# Shaping an antibody interface against a DUF1659 protein

The target is a DUF1659 domain-containing protein from Phascolarctobacterium.

Target sequence: MAAAKTVLSQTMSINVEDGFDGEGTAQTKAHTYSGIKKDAGADELVKAGTALGSLMENEVVNIVVTEKAEVAEGE

Starting antibody Fv, numbered sequentially along each chain: VH: QVQLVQSGAEVKKPGASVKVSCKASGYTSNILSINWVRQAPGQGLEWIGWIDLYVDIAKYNEKFKGRVTMTRDTSISTAYMELSRLRSDDTAVYYCATRLYIGRRLFFYWGQGTLVTVSS VL: DIQMTQSPSSLSASVGDRVTITCKASQNTGRAVAWFQQKPGKAPKALIYSVSILHSGVPSRFSGSGSGTDFTLTISSLQPEDFATYYCQQRLNKRWTFGQGTKLEIK

This is the structural model for those sequences.
């Protein structure tokens, strides 16, 4: 029997500019979207995140995806 | 290291179009957009517009609305700016530039510029 | 649209001088203000972003300040390599607006 990884959920955070600290490090405000399609690939996620970010007033710093997955024995 | 490399100089007649390319290398996944800026001889910097590199969304300076189209080809990390119905006062160096984050630090990168000369 | 008015349009100074260049925005749109240096035949190079943050690789003699609509670039001790044209730039809703430039000549 081989182990299997099953994606349970994905969330996407679009982090936009929210100032800089005294060291010049960007501070961010997150716009988080849950319920992202479990099998969405990186290209698809960047495209969606960038399109949403293009509608925002503040510039996108990065887009972060969190994947929750279960590892179990599978057939 | 990010680099923006632009297409070579162009000579055009009034009424023609020009298409300038801007190819990105290094950290290209961090480059989310490209700005286009021009500089006429002896003059200051003039923003033309901005294009998203992942979807077809662009914003243009109203001065150029109807004459400028920005596009991209993601497979080769290249952005394009096309200016139509050229006039002699469109003679300028055209730059592409990007504003991007590596980590949480902001960096600016500029292409080397493309001279477009419009003369009869 | 935002207008950025830069002064002076040109300036002569000696090595070692303290130099100040100012930029005035037509309205208060926040702190998305940058300064660029451009030498003849070269693309602009970033010096300062977010009003006062030094861009990587820029000597500490450069500094920026300001708030509201008034912004300043300062060179604390002018060096021969600082001969260039300087531009302020504001960004609002992804749009860029440049000042008209200040040409700095070294005596």
């Amino acid at each position: 029997m081989a182990a299997a990884k099953t994606v349970l959920s994905q969330t996407m955070s679009i982090n936009v500019e929210d100032g800089f600290d005294g060291e010049g490090t960007a501070q961010t405000k997150a716009h988080t979207y849950s319920g992202i399609k479990k099998d969405a690939g990186a290209d698809e996620l960047v495209k969606a995140g960038t399109a949403l970010g293009s509608l925002m007033e503040n510039e996108v710093v990065n887009i972060v995806v969190t994947e929750k997955a279960e590892v179990a024995e599978g057939e | 290291q990010v680099q923006l490399v632009q297409s070579g100089a162009e000579v055009k007649k009034p009424g023609a179009s020009v298409k300038v390319s801007c190819k990105a290398s290094g950290y290209t996944s961090n480059i989310l957009s490209i700005n286009w800026v021009r500089q006429a001889p002896g003059q200051g910097l003039e923003w033309i517009g901005w294009i998203d590199l992942y979807v077809d969304i662009a914003k243009y300076n109203e001065k150029f609305k109807g004459r400028v189209t920005m596009t991209r080809d993601t497979s080769i990390s290249t952005a394009y700016m096309e200016l139509s119905r050229l006039r002699s006062d469109d003679t300028a160096v055209y730059y592409c530039a990007t504003r991007l984050y590596i980590g949480r630090r902001l960096f600016f990168y500029w292409g080397q510029g493309t001279l477009v000369t419009v003369s009869s | 649209d935002i207008q950025m008015t830069q002064s002076p349009s040109s300036l002569s100074a000696s090595v070692g001088d303290r130099v100040t260049i100012t930029c005035k925005a037509s309205q208060n749109t926040g702190r998305a203000v940058a300064w660029f240096q451009q030498k003849p035949g070269k693309a602009p190079k970033a010096l300062i972003y977010s009003v006062s943050i030094l861009h990587s690789g820029v000597p500490s003699r450069f500094s920026g300040s300001g708030s509201g609509t008034d912004f300043t670039l300062t060179i604390s001790s002018l060096q021969p390599e600082d001969f260039a044209t300087y531009y302020c730039q504001q960004r609002l809703n992804k749009r860029w607006t440049f000042g008209q430039g200040t040409k700095l000549e070294i005596k």

Every structure, gain, loss and tie described here is computed rather than measured.

## The target's acidic loop and helix

The light-chain swap Gly30Lys ranks higher than the starting design. Glycine at this CDR-L1 position has no stable contact, whereas lysine forms a salt bridge with Glu57 in a target loop. Pairing a long, positive side chain with this carboxylate probably explains the gain, although heavy-chain contacts also rearrange. The mutant becomes the reference, the design on which new swaps are made and judged.

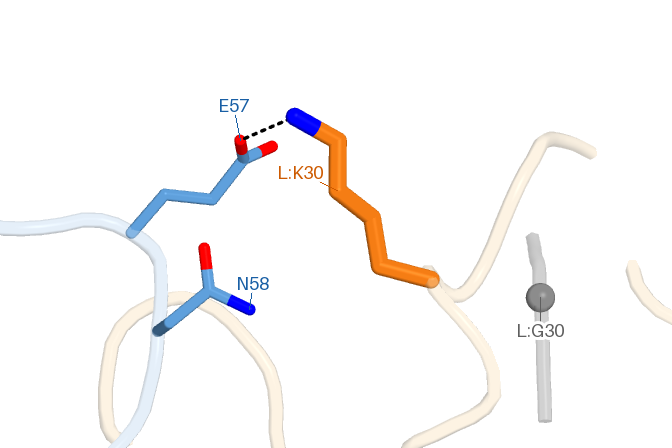
Light-chain Gly30Lys is shown with the old residue in gray, the new side chain in orange, and target Glu57 and Asn58 in blue. Only one of the repeated predictions is pictured each time, with dashes for its possible hydrogen bonds; only those that persist from model to model count as bonds in the text.

Heavy-chain Ile57Lys/Lys59Glu with light-chain Leu92Tyr ranks lower than the reference. In CDR-H2, Ile57 rests against Ala51 and Ser54 of the target helix, and Lys59 hydrogen-bonds to the Ser54 backbone. The new lysine only grazes that serine, and glutamate makes no lasting contact. These losses may outweigh the hydrogen bond that light-chain Tyr92 gains to target Glu57.

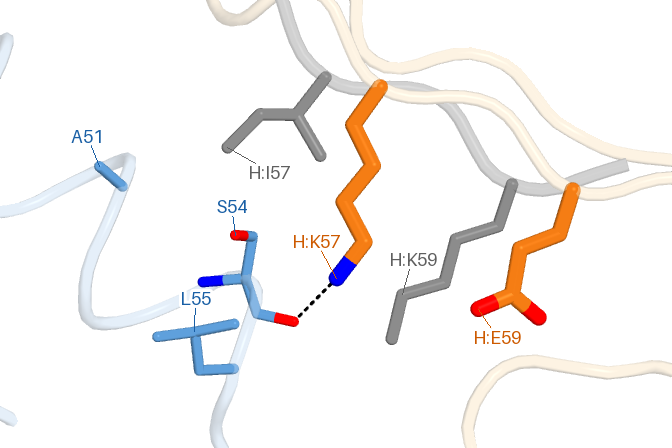
Heavy-chain Ile57Lys/Lys59Glu is shown beside target Ala51, Ser54 and Leu55.

Heavy-chain Leu32Thr with light-chain Lys30Tyr/Tyr49Asn is far inferior by the score. Threonine scarcely reaches target Thr50, where leucine packs, and Tyr30 gives up the bridge to target Glu57. In the light-chain framework, Asn49 loses both the packing against target Phe20 and the hydrogen bond to the Gly24 backbone. The pose shifts, plausibly because separate supports are removed together.

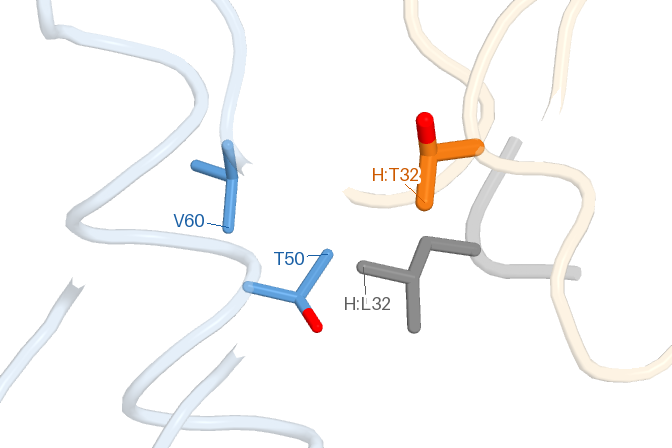
Heavy-chain Leu32Thr appears with target Thr50 and Val60.

## CDR-H3 and the surface around target Phe20

The mutant combining heavy-chain Tyr101Leu/Arg104Asn with light-chain Leu92Asn ranks far lower. In the reference, Tyr101 hydrogen-bonds to target Glu17 and lies against Ala26 and Val61. Heavy-chain Arg104 pairs its backbone with target Ala26, while light-chain Leu92 meets target Glu57 and Asn58. The mutant cannot be placed reliably on the target, so its contacts offer no explanation.

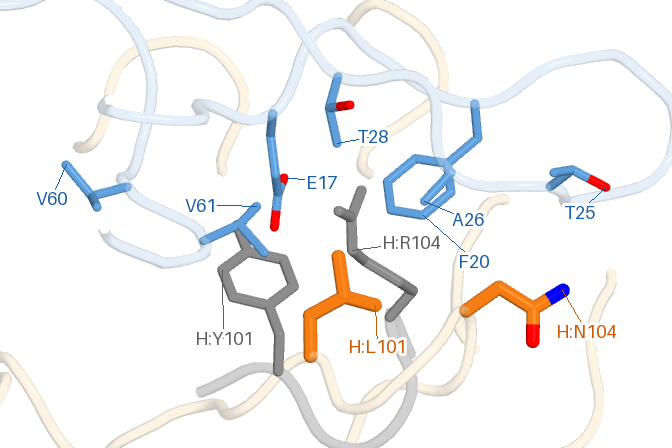
Heavy-chain Tyr101Leu/Arg104Asn is drawn with target residues including Glu17, Phe20, Ala26 and Val61.

Heavy-chain Asp52Ser with light-chain Ile53Leu is inferior by the score. Leucine in CDR-L2 keeps the contact with target Gly24 and adds Phe20, but the shorter serine in CDR-H2 loses aspartate's hydrogen bond to target Thr50. Neighboring contacts on the helix also change, and the cost may lie there.

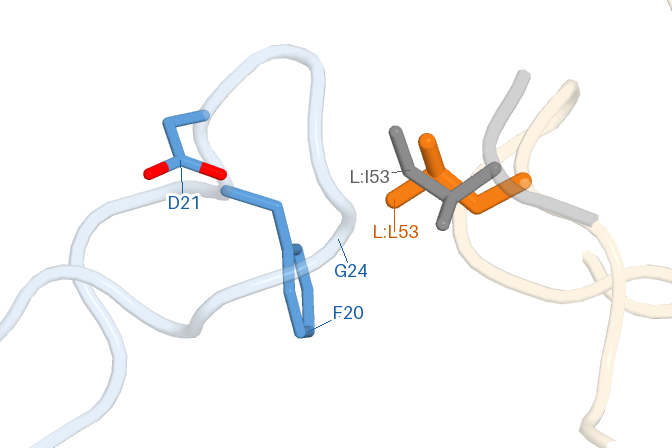
Light-chain Ile53Leu is shown near target Phe20, Asp21 and Gly24.

Heavy-chain Asn30Leu/Ser33Lys/Arg104Tyr ranks higher and becomes the reference. Previously idle CDR-H1 positions now engage the target: Leu30 makes a hydrophobic contact with its Val46, and Lys33 forms a salt bridge with its Glu59. In CDR-H3, tyrosine preserves the backbone bond to target Ala26, trades Thr25 for packing against Thr28 and Val61, and hydrogen-bonds to Asn62. Each swap suits its surroundings, but none can be credited alone.

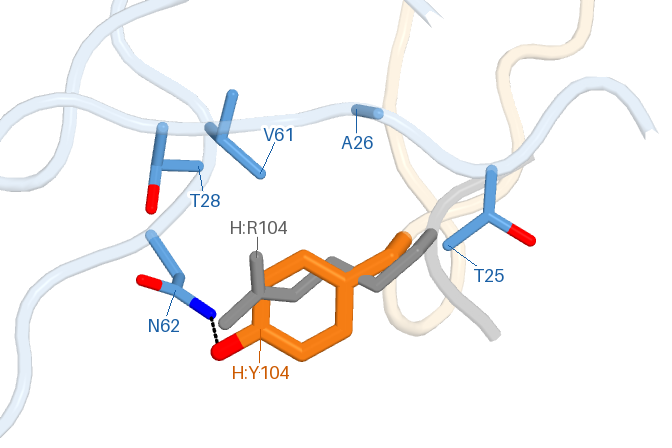
Heavy-chain Arg104Tyr appears with target Thr25, Ala26, Thr28, Val61 and Asn62.

With heavy-chain Tyr101Ala and light-chain Ser50Tyr/Lys94Tyr, the design ranks far lower. Alanine retains target Val61 but gives up Glu17, Phe20 and Ala26. Light-chain Tyr50 adds target Gly19 to its Phe20 contact, while light-chain Tyr94 exchanges target Met56 and Glu59 for Glu57 and Asn58. The added rings apparently cannot replace the one removed from CDR-H3, and may carry costs of their own.

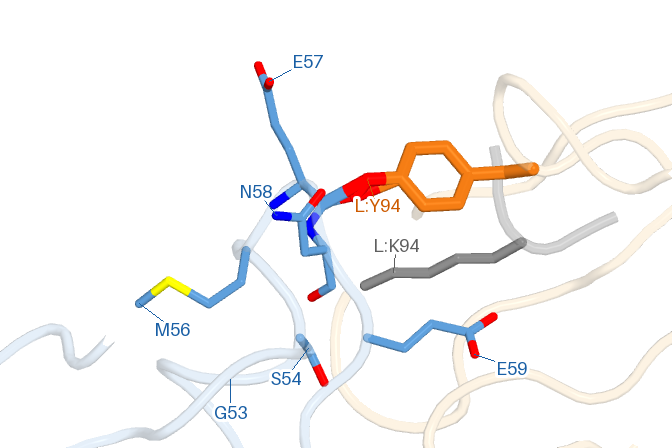
Light-chain Lys94Tyr is drawn with target Gly53, Ser54 and Met56 through Glu59.

Heavy-chain Tyr101Val with light-chain Ser50Thr ranks lower. Valine still meets target Glu17, Phe20 and Val61, but it misses Ala26 and has no hydroxyl to bond with Glu17. Threonine only brushes target Phe20, and the light-chain Lys30 salt bridge disappears. Nonpolar packing may therefore supply only part of what tyrosine offers.

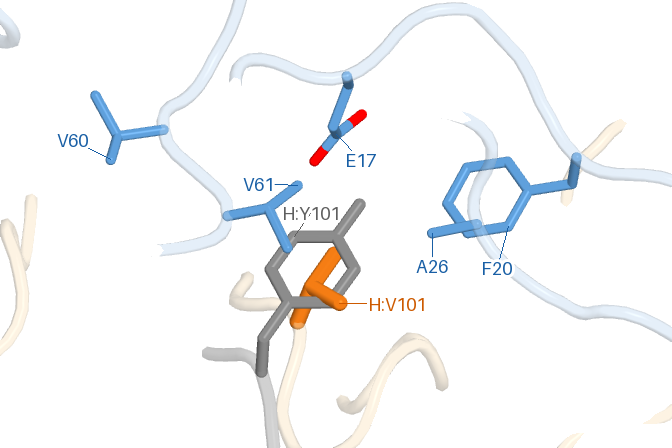
Heavy-chain Tyr101Val is shown among target Glu17, Phe20, Ala26, Val60 and Val61.

By the score, heavy-chain Ile31Val/Tyr104Leu/Leu106Asp is far inferior. Valine loses isoleucine's packing against target Val60, Asn62 and Ile63. Leu104 touches target Thr25 but lacks the backbone bond to Ala26. Asp106 all but loses target Phe20, and placing a carboxylate beside that nonpolar ring is a likely source of the penalty.

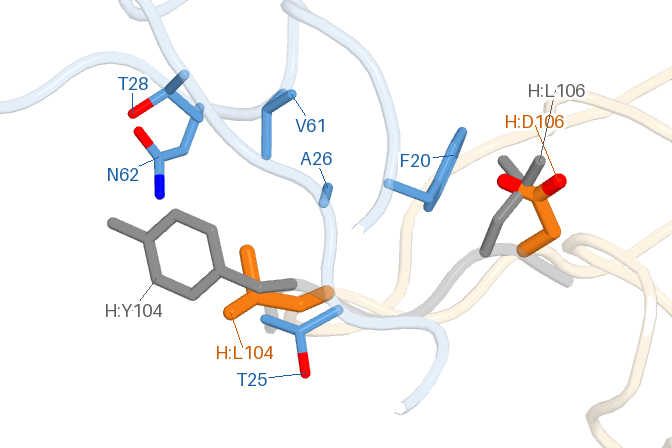
Heavy-chain Tyr104Leu/Leu106Asp appears with target residues including Phe20, Thr25, Ala26 and Asn62.

Heavy-chain Tyr104Leu alone ranks about level with the reference, which keeps its tyrosine. Leucine exchanges target Thr28, Val61 and Asn62 for Thr25, and this time the backbone bond to Ala26 survives. The ring's contacts thus seem dispensable. The preceding mutant's large drop probably comes from Ile31Val, Leu106Asp or the swaps acting together.

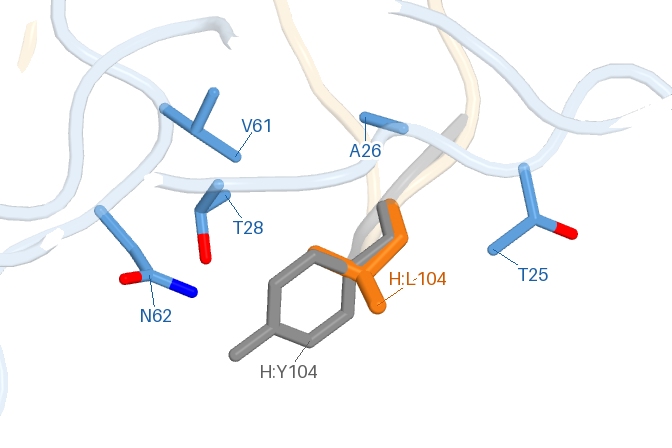
Heavy-chain Tyr104Leu is drawn beside target Thr25, Ala26, Thr28, Val61 and Asn62.

## Target Glu17, Glu59 and the surrounding rim

Heavy-chain Arg99Phe with light-chain Arg91Gln is inferior by the score. Both arginines form salt bridges with target Glu17, and the light-chain one also bridges to Glu59. Phenylalanine merely leans on target Glu59, and glutamine finds no steady partner. Removing both positive charges may leave this acidic patch poorly compensated.

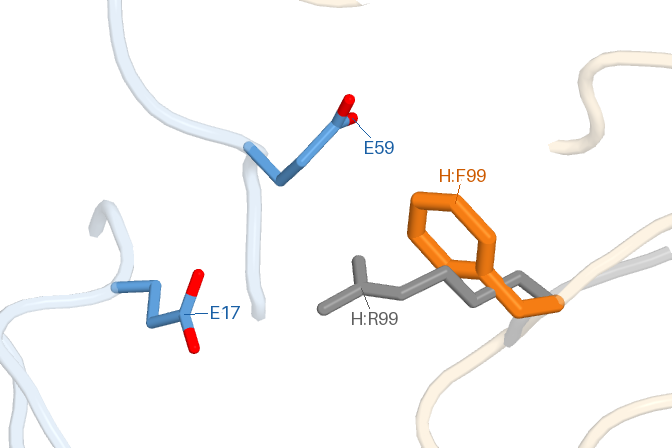
Heavy-chain Arg99Phe is shown with target Glu17 and Glu59.

The single light-chain swap Arg91Tyr leaves the ranking essentially unchanged and is not carried forward. This CDR-L3 position loses its bridges to target Glu17 and Glu59 and gains nothing stable in return. Heavy-chain Arg99 and Lys33 already pair with those glutamates, which may make the light-chain charge redundant.

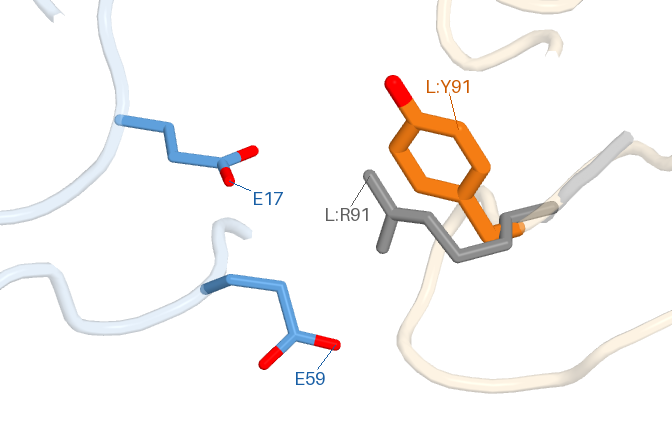
Light-chain Arg91Tyr appears beside target Glu17 and Glu59.

Heavy-chain Arg105Gly with light-chain Ser50Thr ranks lower. Arginine hydrogen-bonds to the backbone of target Glu23 and Gly24, whereas glycine keeps only a faint contact with Gly24. Threonine here maintains serine's packing against target Phe20. The contacts therefore point toward the glycine, which could also loosen CDR-H3, though the swaps are not separated.

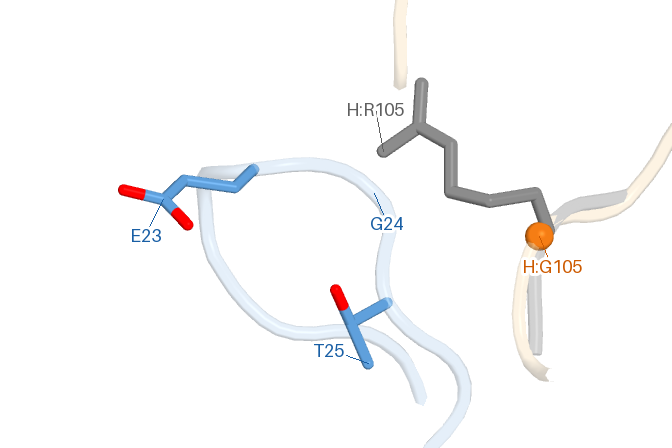
Heavy-chain Arg105Gly is drawn with target Glu23, Gly24 and Thr25.

Combining heavy-chain Tyr101Arg/Tyr104Thr with light-chain Lys30Ala gives a mutant that ranks far lower. It removes the rings that lie against target Val61 and the lysine that pairs with target Glu57. No dependable model of the complex emerges, so the roles of the new side chains remain unknown.

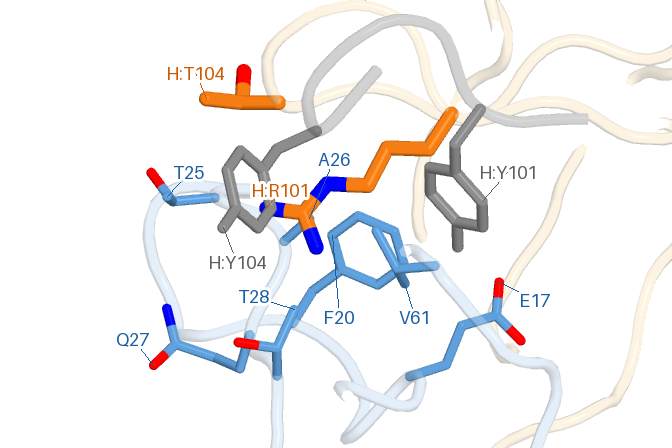
Heavy-chain Tyr101Arg/Tyr104Thr is shown with target Glu17, Phe20, Thr25 through Thr28, and Val61.

Heavy-chain Lys33His with light-chain Ser50Leu is far inferior by the score. Histidine, shorter and mostly neutral, replaces the bridge to target Glu59 with a hydrogen bond to Ser54. Leucine contacts target Phe20 as serine does, but heavy-chain Tyr101 loses its contact with that ring. Both the missing charge and crowding near the ring are plausible causes.

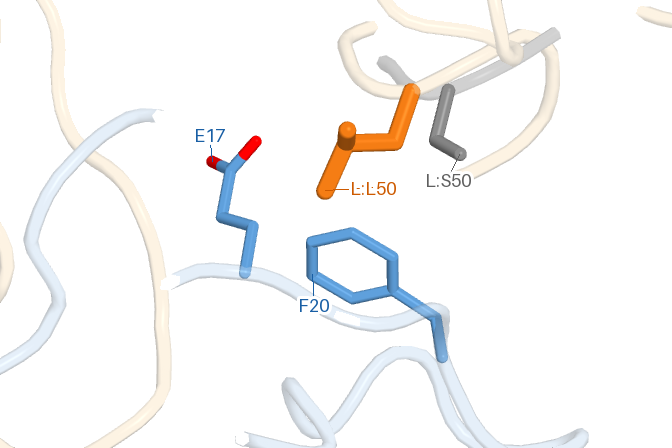
Light-chain Ser50Leu appears near target Glu17 and Phe20.

Heavy-chain Asp52Tyr with light-chain Arg91His is superior by the score and becomes the reference. Aspartate by now only skims target Thr50, and the larger tyrosine packs against it. Histidine gives up the bridges to target Glu17 and Glu59, a loss already tolerated in Arg91Tyr. Fuller coverage of the helix is a reasonable explanation, although the tyrosine is not tested alone.

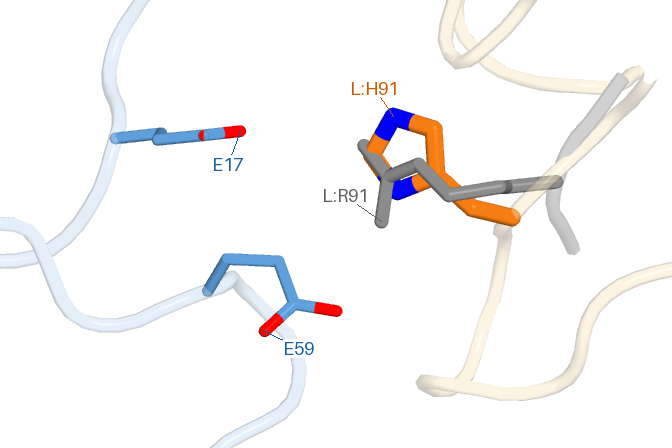
Light-chain Arg91His is drawn with target Glu17 and Glu59.

Heavy-chain Tyr54Phe/Phe108Tyr with light-chain Ala32Tyr ranks about the same, so the reference stands. Either ring at heavy-chain position 54 just grazes target Lys47, and neither at 108 makes steady contact. Unlike alanine, light-chain Tyr32 packs against target Asn58 and Glu59 and bonds to the Glu59 backbone. Light-chain Lys94 meanwhile loses its bond to target Asn58, so the changes may cancel.

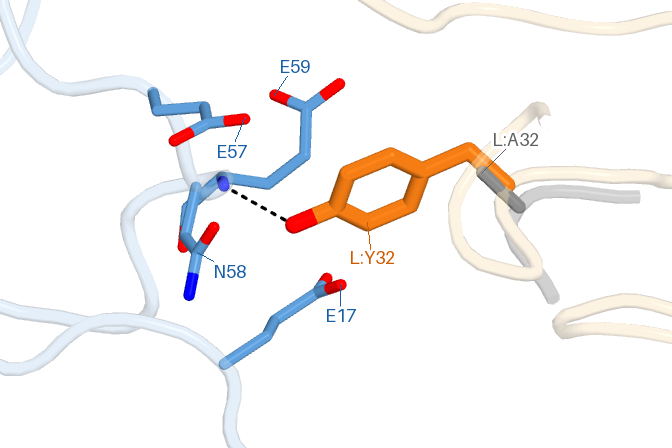
Light-chain Ala32Tyr is shown with target Glu17, Glu57, Asn58 and Glu59.

## The interface as a whole

The best design carries heavy-chain Asn30Leu/Ser33Lys/Asp52Tyr/Arg104Tyr and light-chain Gly30Lys/Arg91His. It ranks far higher than the start, and its interface is predicted with confidence.

Final sequence: VH: QVQLVQSGAEVKKPGASVKVSCKASGYTSLILKINWVRQAPGQGLEWIGWIYLYVDIAKYNEKFKGRVTMTRDTSISTAYMELSRLRSDDTAVYYCATRLYIGYRLFFYWGQGTLVTVSS VL: DIQMTQSPSSLSASVGDRVTITCKASQNTKRAVAWFQQKPGKAPKALIYSVSILHSGVPSRFSGSGSGTDFTLTISSLQPEDFATYYCQQHLNKRWTFGQGTKLEIK

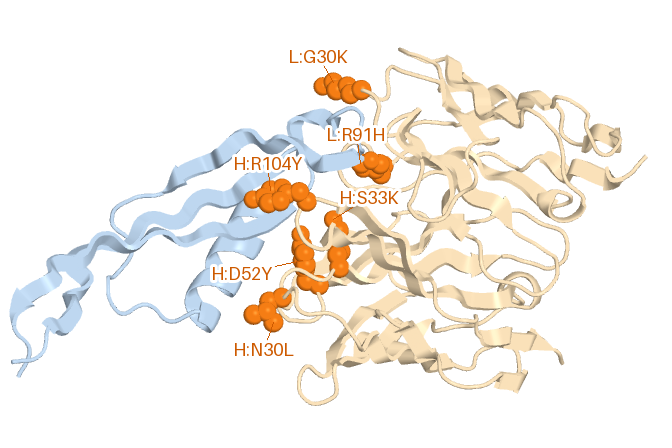
The whole complex shows the target in pale blue and the binder in pale orange, with side chains that differ from the start as orange spheres.

The predictions favor positive side chains facing the target's glutamates: light-chain Lys30 for Glu57, heavy-chain Lys33 for Glu59 and heavy-chain Arg99 for Glu17. Only the first is supported by an isolated swap. With these in place, light-chain position 91 needs no charge.

Around target Phe20, they favor heavy-chain Tyr101, which combines packing with a hydrogen bond, alongside nonpolar heavy-chain Leu106, aromatic light-chain Tyr49 and small light-chain Ser50. Heavy-chain Arg105 and light-chain Lys94 donate hydrogen bonds to the target backbone. Heavy-chain position 104 bonds through its own backbone and accepts tyrosine or leucine. Along the target helix and neighboring residues, the preferred design places hydrophobic or aromatic side chains at heavy-chain positions 30, 31, 52, 55 and 57.

The warnings all come from combined swaps and are correspondingly less certain. The predictions disfavor replacing heavy-chain Tyr101, putting charges at heavy-chain packing positions 57 and 106, enlarging light-chain Ser50, and removing both arginines that face target Glu17.